Designing a minibinder for a helix-turn-helix protein

This site asks a binder to cover greasy side chains that lie among charged ones. Leucine, methionine and phenylalanine share a mostly helical surface with lysine, arginine and acidic residues, and burying a charge without a partner is costly. The target is the helix-turn-helix type 11 domain-containing protein from a Flavobacteriales bacterium, and the binder has 65 residues in three helices.

Target sequence: METIADYFSKDDKIAKLEKRISDYRLKVQVQRSQKDKAIIMRDAEKAKRIRTCNVLINLVSSGKLLLTTKEIADLCFVSEKSVREARARLNKLKI

Starting binder: MSEEFIEELFEYFRDINDTRDIDRLYEELGGDPEYEEAYERAKRAQENFFDEVSRRLREILERQQ

The two are predicted to dock like this:
Amino acid sequence: METIADYFSKDDKIAKLEKRISDYRLKVQVQRSQKDKAIIMRDAEKAKRIRTCNVLINLVSSGKLLLTTKEIADLCFVSEKSVREARARLNKLKI
Amino acid sequence: MSEEFIEELFEYFRDINDTRDIDRLYEELGGDPEYEEAYERAKRAQENFFDEVSRRLREILERQQ
């Protein structure tokens, strides 16, 4: 049985890999317009919201939390379709 | 569900939603005043999100007592 620390560790590893990819892209794009930089700032906030959503999905899938798809969507300000799609993607990452 | 689990979960969410990464990104992009408004908006949105998810999730978990 995986512990809650194990689930946080998996989330953290995924986030670190995604950040490395984003950092490389950012270095290439440092000369971007001010409008592009503003979009990058907005997307950074959105990414944290999506990460929170993914943590909730993983905890529900593992039986650690009891939340409906609607409750997760409402908590994270995303559609139920987005939650179902995220769940499918996260299931593909299971070992 | 134990109180320890709930506290660990909210501490983890607090860490995920900490605005320090947004501050760091702003500096990495050059910290230019011309997009400072977008930077401040992202910080405020992150703080508001954490406050709302924390409040709403606690309400849900308390109902499940």
């Amino acid at each position: 049985m995986e512990t809650i620390a194990d689930y946080f560790s998996k989330d953290d590893k995924i986030a670190k890999l995604e950040k490395r990819i984003s950092d490389y892209r950012l270095k290439v794009q440092v000369q971007r317009s001010q409008k592009d930089k503003a979009i990058i700032m907005r997307d950074a906030e959105k990414a944290k919201r999506i990460r929170t959503c993914n943590v909730l999905i993983n905890l529900v899938s593992s039986g650690k939390l009891l939340l409906t798809t609607k409750e997760i969507a409402d908590l994270c300000f995303v559609s139920e379709k987005s939650v179902r799609e995220a769940r499918a993607r996260l299931n593909k990452l299971k070992i | 569900m134990s109180e320890e689990f709930i506290e660990e979960l909210f501490e983890y969410f607090r860490d995920i939603n900490d605005t320090r990464d947004i501050d760091r990104l702003y500096e990495e992009l050059g910290g230019d005043p011309e997009y400072e408004e977008a930077y401040e908006r992202a910080k405020r949105a992150q703080e508001n999100f954490f406050d709302e998810v924390s409040r709403r999730l606690r309400e849900i978990l308390e109902r499940q007592q």

Every structure and binding outcome here comes from computation, and none from measurement. Each mutant is built on and compared with the reference, the best design so far, which at first is the starting binder. Mutations arrive in groups, so any reason assigned to one of them is an inference.

1. Is binding to the target enhanced by Y12K, Y35L and A38E? Yes, it is predicted to be enhanced, and this mutant becomes the reference. In helix 1, Tyr12 hydrogen-bonds to target Asp11 and Arg51. Lys12 keeps its contact with target Phe8 and forms salt bridges to Asp11 and Asp12, which may outweigh the repulsion from Arg51. In helix 3, Leu35 rests on target Lys37 and Ala38, where tyrosine meets Gln34, Lys37 and Met41. Glu38 reaches target Met41 and Arg42, where alanine meets only Ala38.

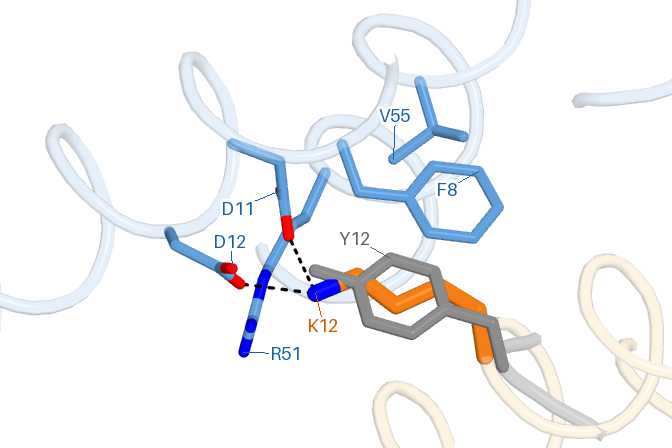
Y12K, with the old side chain gray, the new one orange, and target Phe8, Asp11, Asp12, Arg51 and Val55 blue. Throughout, dashed lines are the polar contacts of just the one model drawn; the text counts only contacts that most of the models share.

2. If L9F and L57P go into the binder, is the complex more or less stable? Far less stable, by prediction. In the reference, Leu9 of helix 1 lies against target Phe8 and Leu59, and Leu57 of helix 3 against target Leu67 and Leu75. The mutant cannot be placed reliably, so its contacts are unknown. Proline may disrupt helix 3, and phenylalanine may be too bulky.

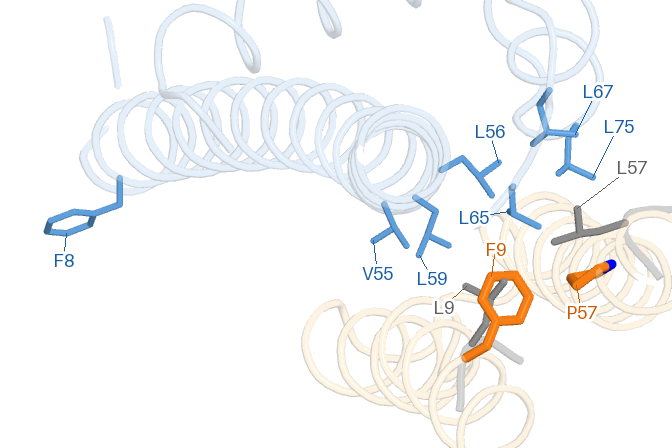
L9F and L57P, with target Phe8, Leu59, Leu65, Leu67 and Leu75.

3. What happens to binding with L29K, D32S and L57E? Predicted binding gets much weaker, and no dependable arrangement emerges. In the reference, Leu29 of helix 2 covers target Lys37, Ile40 and Met41, while Asp32 in the following loop hydrogen-bonds to target Gln34. Putting charges at binder positions 29 and 57, both facing hydrophobic surface, is a plausible cause.

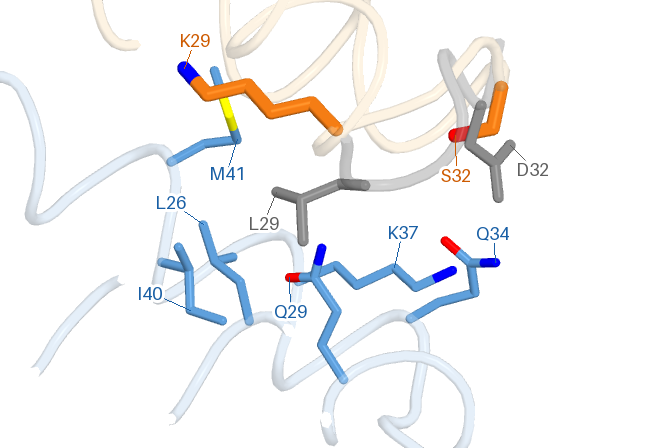
L29K and D32S laid onto the earlier design's pose, with target Gln34, Lys37, Ile40 and Met41.

4. Do I16V, R41Y and I60Y help or harm binding? They are predicted to harm it greatly. The shorter Val16 in helix 1 keeps target Arg51 but loses isoleucine's packing and backbone hydrogen bond with Lys48. Tyr41 finds no lasting partner, replacing an already marginal arginine. Tyr60 retains target Leu67 and Leu75 and adds Glu71, but binder Leu57 loses Leu67, perhaps crowded by the ring.

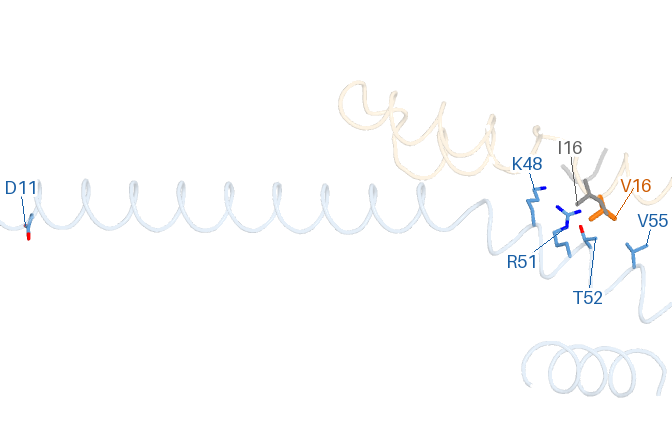
I16V, with target Lys48, Arg51, Thr52 and Val55.

5. Could L29H, Y39W and A42H give the binder a tighter hold? No, the modelled hold is looser. His29 keeps target Lys37 but gives up leucine's contacts with Ile40 and Met41, suggesting that a polar ring suits this patch poorly. In helix 3, Trp39 meets target Met41 as tyrosine does, and His42 improves on alanine's reach, touching Met41 and Arg42 and hydrogen-bonding to Glu45. Elsewhere, binder Asn17 loses its hydrogen bond to target Thr52.

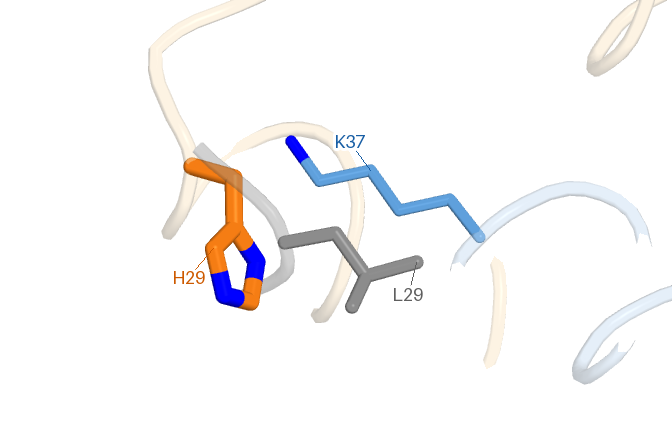
L29H and target Lys37, with the old binder laid onto the new pose.

6. Are D18Q and A42W good or bad news for binding? Bad news: predicted binding suffers badly. Loop residue 18 keeps its backbone hydrogen bond to target Lys48. Where Ala42 only grazes the target, Trp42 presses against Met41, Ala44, Glu45 and Lys48. However, binder Asn17 loses target Thr52, and binder Glu38 stops packing against Met41 and Arg42. The large ring may gain its contacts by displacing others.

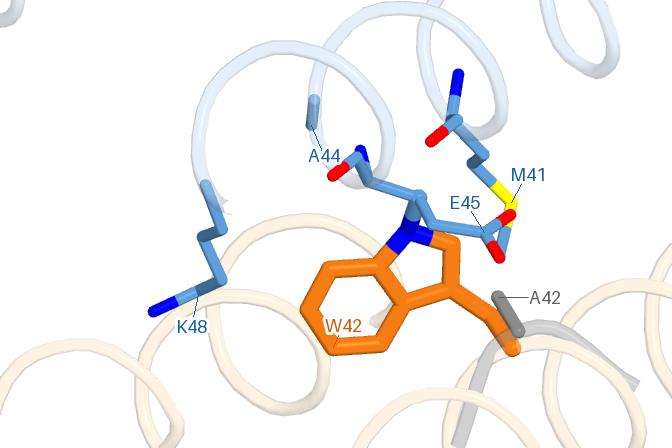
A42W, with target Met41, Ala44, Glu45 and Lys48.

7. Is binding enhanced by Y39W and Q64V? No, it is predicted to be diminished. Trp39 offers the same contact with target Met41 as tyrosine. Near the end of helix 3, valine cannot reproduce the hydrogen bond from Gln64 to the backbone of target Leu66. Binder Leu57 also loses target Leu67, so that end may loosen, and binder Ile16 loses its backbone hydrogen bond to Lys48.

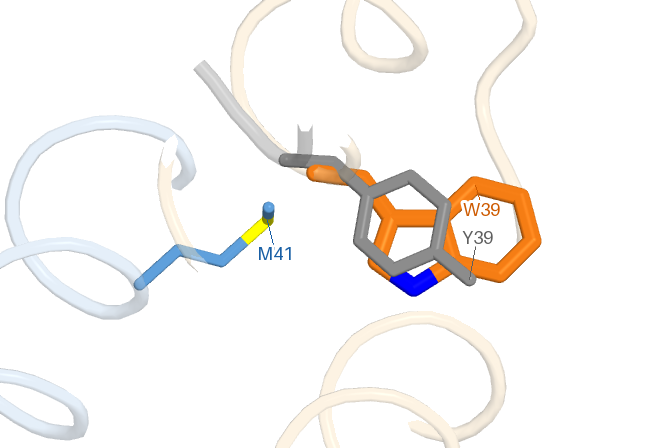
Y39W, with target Met41.

8. If N17F, L35T and R56K go into the binder, is the complex more or less stable? Less stable, as computed. Phe17 in helix 1 leans on target Lys48 but cannot make asparagine's hydrogen bond to Thr52. Thr35 only skims target Lys37 and Ala38, which leucine covers, and Lys56 only skims Leu75 and Phe77, which arginine covers. Any of these losses could contribute.

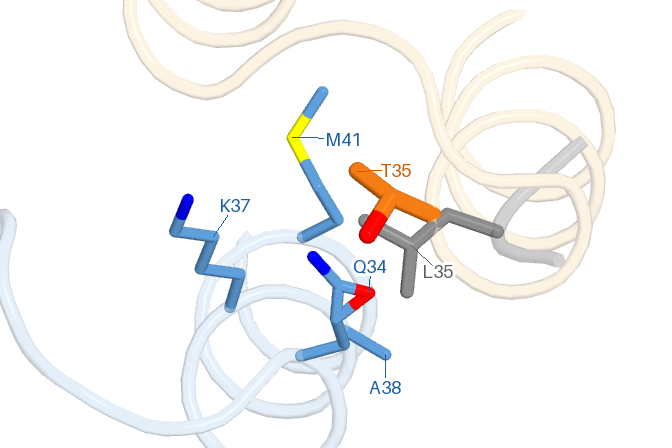
L35T, with target Gln34, Lys37, Ala38 and Met41.

9. What happens to binding with K12D and Q64M? It is expected to get much weaker. Asp12 loses lysine's salt bridges and packing, plausibly because its short, negative side chain is repelled by the target's Asp11 and Asp12. Met64 just brushes target Leu66, without glutamine's hydrogen bond, and binder Leu57 again loses target Leu67.

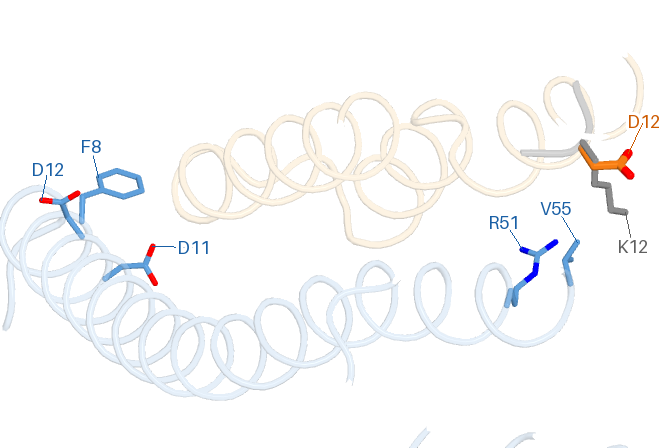
K12D, with target Phe8, Asp11, Asp12 and Arg51.

10. Do L25K and L35E help or harm binding? They harm it, according to the prediction. Leu25 of helix 2 sits against target Leu26, Ile40 and Met41, whereas Lys25 touches only Ala44. Glu35 keeps target Lys37 but loses Ala38, and forms no salt bridge. Binder Leu29 and Glu38 also lose target Met41. Charged side chains seem to cover this region less well than leucines.

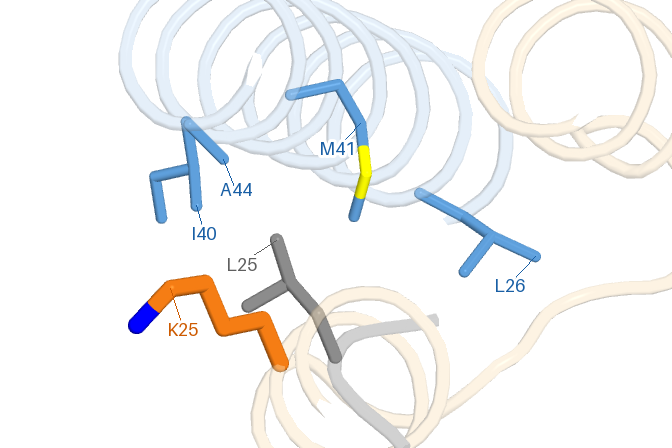
L25K, with target Leu26, Ile40, Met41 and Ala44.

11. Could T19V and E52S give the binder a tighter hold? Yes, the predicted hold is tighter, and both mutations join the reference. Neither threonine nor valine at position 19 in helix 2 contacts the target consistently. In helix 3, Ser52 keeps only a trace of glutamate's contact with target Phe77, and binder Gln46, Arg56 and Ile60 each lose some packing. The contacts do not explain this gain.

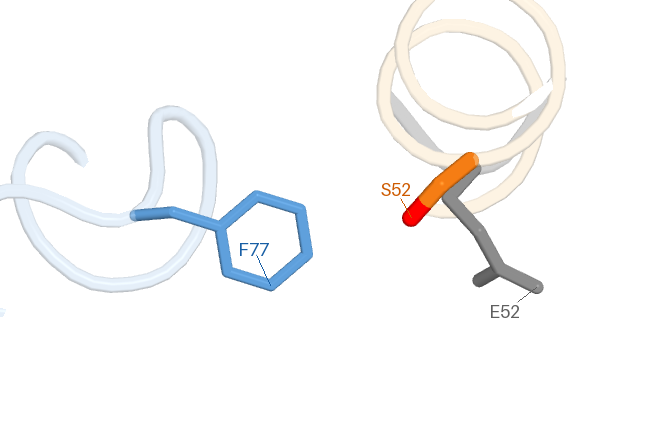
E52S, with target Phe77.

12. Are E8A and F13L good or bad news for binding? Good news: predicted binding rises, and this mutant becomes the reference. Ala8 grazes target Ile4 and Phe8, where glutamate has no lasting contact. Leu13 merely brushes target Thr52, whereas phenylalanine covers Thr52, Val55 and Leu56. Nearby, binder Glu4 gains target Ile4, binder Phe5 gains Tyr7, and binder Leu9 trades Leu59 for Leu65. The smaller side chains may let helix 1 settle differently.

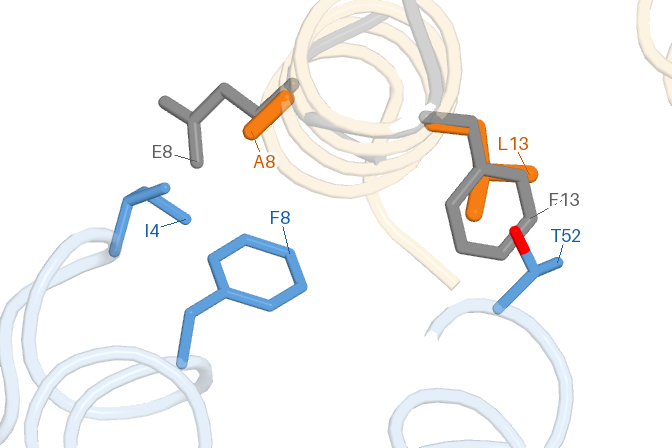
F13L and E8A near target Ile4, Phe8 and Thr52, with the old binder laid onto the new pose.

13. Is binding enhanced by F49W and L57A? No, it is predicted to be greatly diminished. In helix 3, Trp49 keeps phenylalanine's contacts with target Arg49, Thr52 and Phe77 but loses Cys76. Ala57 loses target Leu67 and scarcely reaches Leu75. Alanine probably leaves this hydrophobic patch underfilled, and tryptophan may fit its own site less closely.

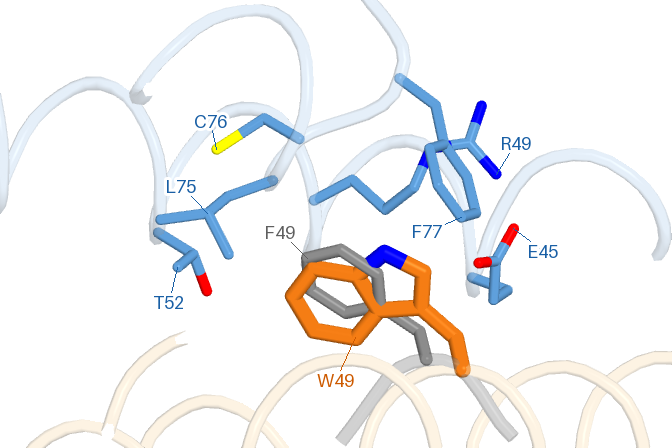
F49W, with target Arg49, Thr52, Cys76 and Phe77.

14. If L9K and L57F go into the binder, is the complex more or less stable? Far less stable in the prediction, with no trustworthy placement to inspect. Lys9 would bring a charge to where leucine meets target Phe8 and Leu65. Phe57 stays hydrophobic but may have an unsuitable shape for target Leu67 and Leu75. Either mutation could be responsible.

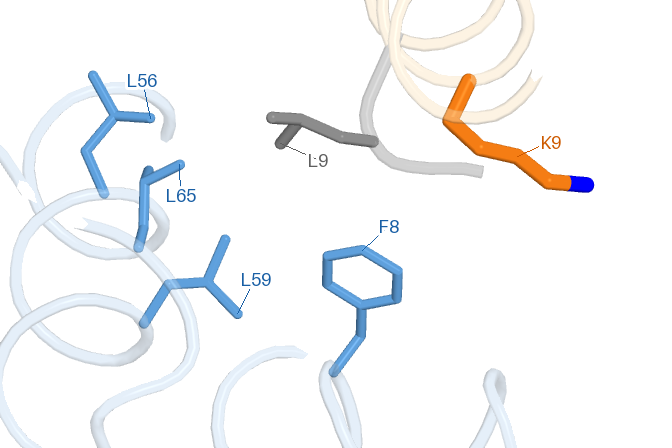
L9K laid onto the earlier design's pose, with target Phe8, Leu56, Leu59 and Leu65.

15. What happens to binding with A42V, F49R and Q64W? Computed binding gets much weaker, and the mutant's position is too uncertain to assign contacts. Arg49 replaces a ring that rests on target Arg49, Thr52, Cys76 and Phe77, and may be repelled by the target's arginine. Trp64 removes the glutamine that hydrogen-bonds to target Leu66, while Val42 adds bulk and favors a helix less than alanine does.

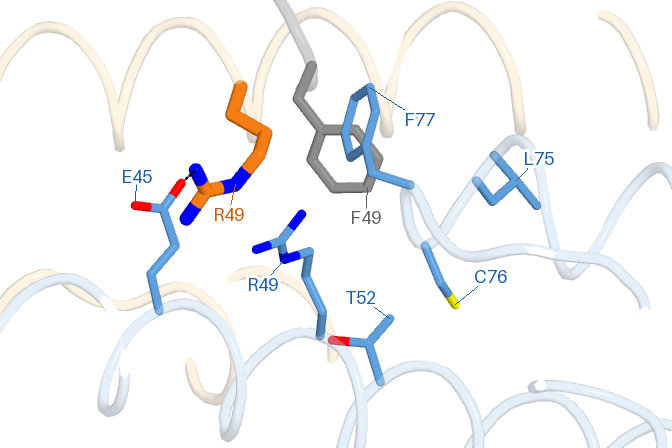
F49R, with target Glu45, Arg49, Thr52, Cys76 and Phe77.

16. Do L25M and L35I help or harm binding? Neither, really: predicted binding is about the same, and the reference stays. Met25 keeps target Ile40 and Met41 while exchanging Leu26 for Ala44. Ile35 meets target Lys37 and Ala38 just as leucine does. Both positions appear to tolerate a similar hydrophobic side chain.

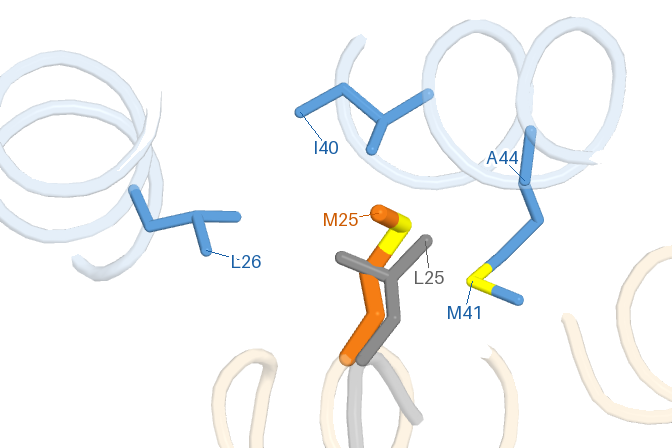
L25M, with target Leu26, Ile40, Met41 and Ala44.

The best design overall is mutant 12, which carries E8A, Y12K, F13L, T19V, Y35L, A38E and E52S. It is predicted to bind far better than the starting binder, and its interface is modelled with confidence.

Final binder: MSEEFIEALFEKLRDINDVRDIDRLYEELGGDPELEEEYERAKRAQENFFDSVSRRLREILERQQ

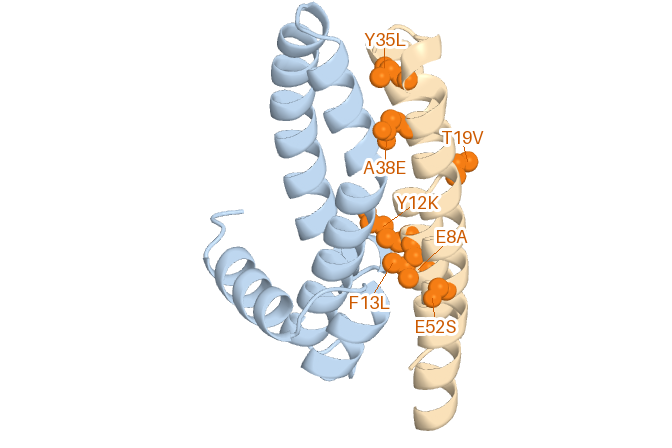
The whole final complex, with the target pale blue, the binder pale orange, and side chains that differ from the start as orange spheres.

The predictions favor hydrophobic coverage from all three helices. In helix 1, Phe5 meets target Tyr7 and Leu59, and Leu9 meets Phe8 and Leu65. Binder Leu25, Leu29, Leu35 and Tyr39 cover the region around target Lys37, Ile40 and Met41, with methionine at 25 and isoleucine at 35 tolerated together. Further along helix 3, Phe49 lies against target Cys76 and Phe77, while Leu57 and Ile60 cover target Leu67 and Leu75.

Around these patches, the predictions favor matched polar groups: lysine at binder position 12 for target Asp11 and Asp12, asparagine at 17 for Thr52, and glutamine at 64 for the backbone of Leu66. Smaller side chains at binder positions 8 and 13 are favored as a pair, as are Val19 and Ser52, though the latter pair lacks a clear explanation.

They disfavor mutants with charges in place of the interface leucines, an acid at 12, anything tried that is larger than alanine at 42, or replacements for Phe49, Leu57 or Gln64. Every mutant that changes Leu57 fares far worse, though none changes it alone. Against this target, preserving the fit of neighbouring residues appears to matter more than adding contacts with a larger side chain.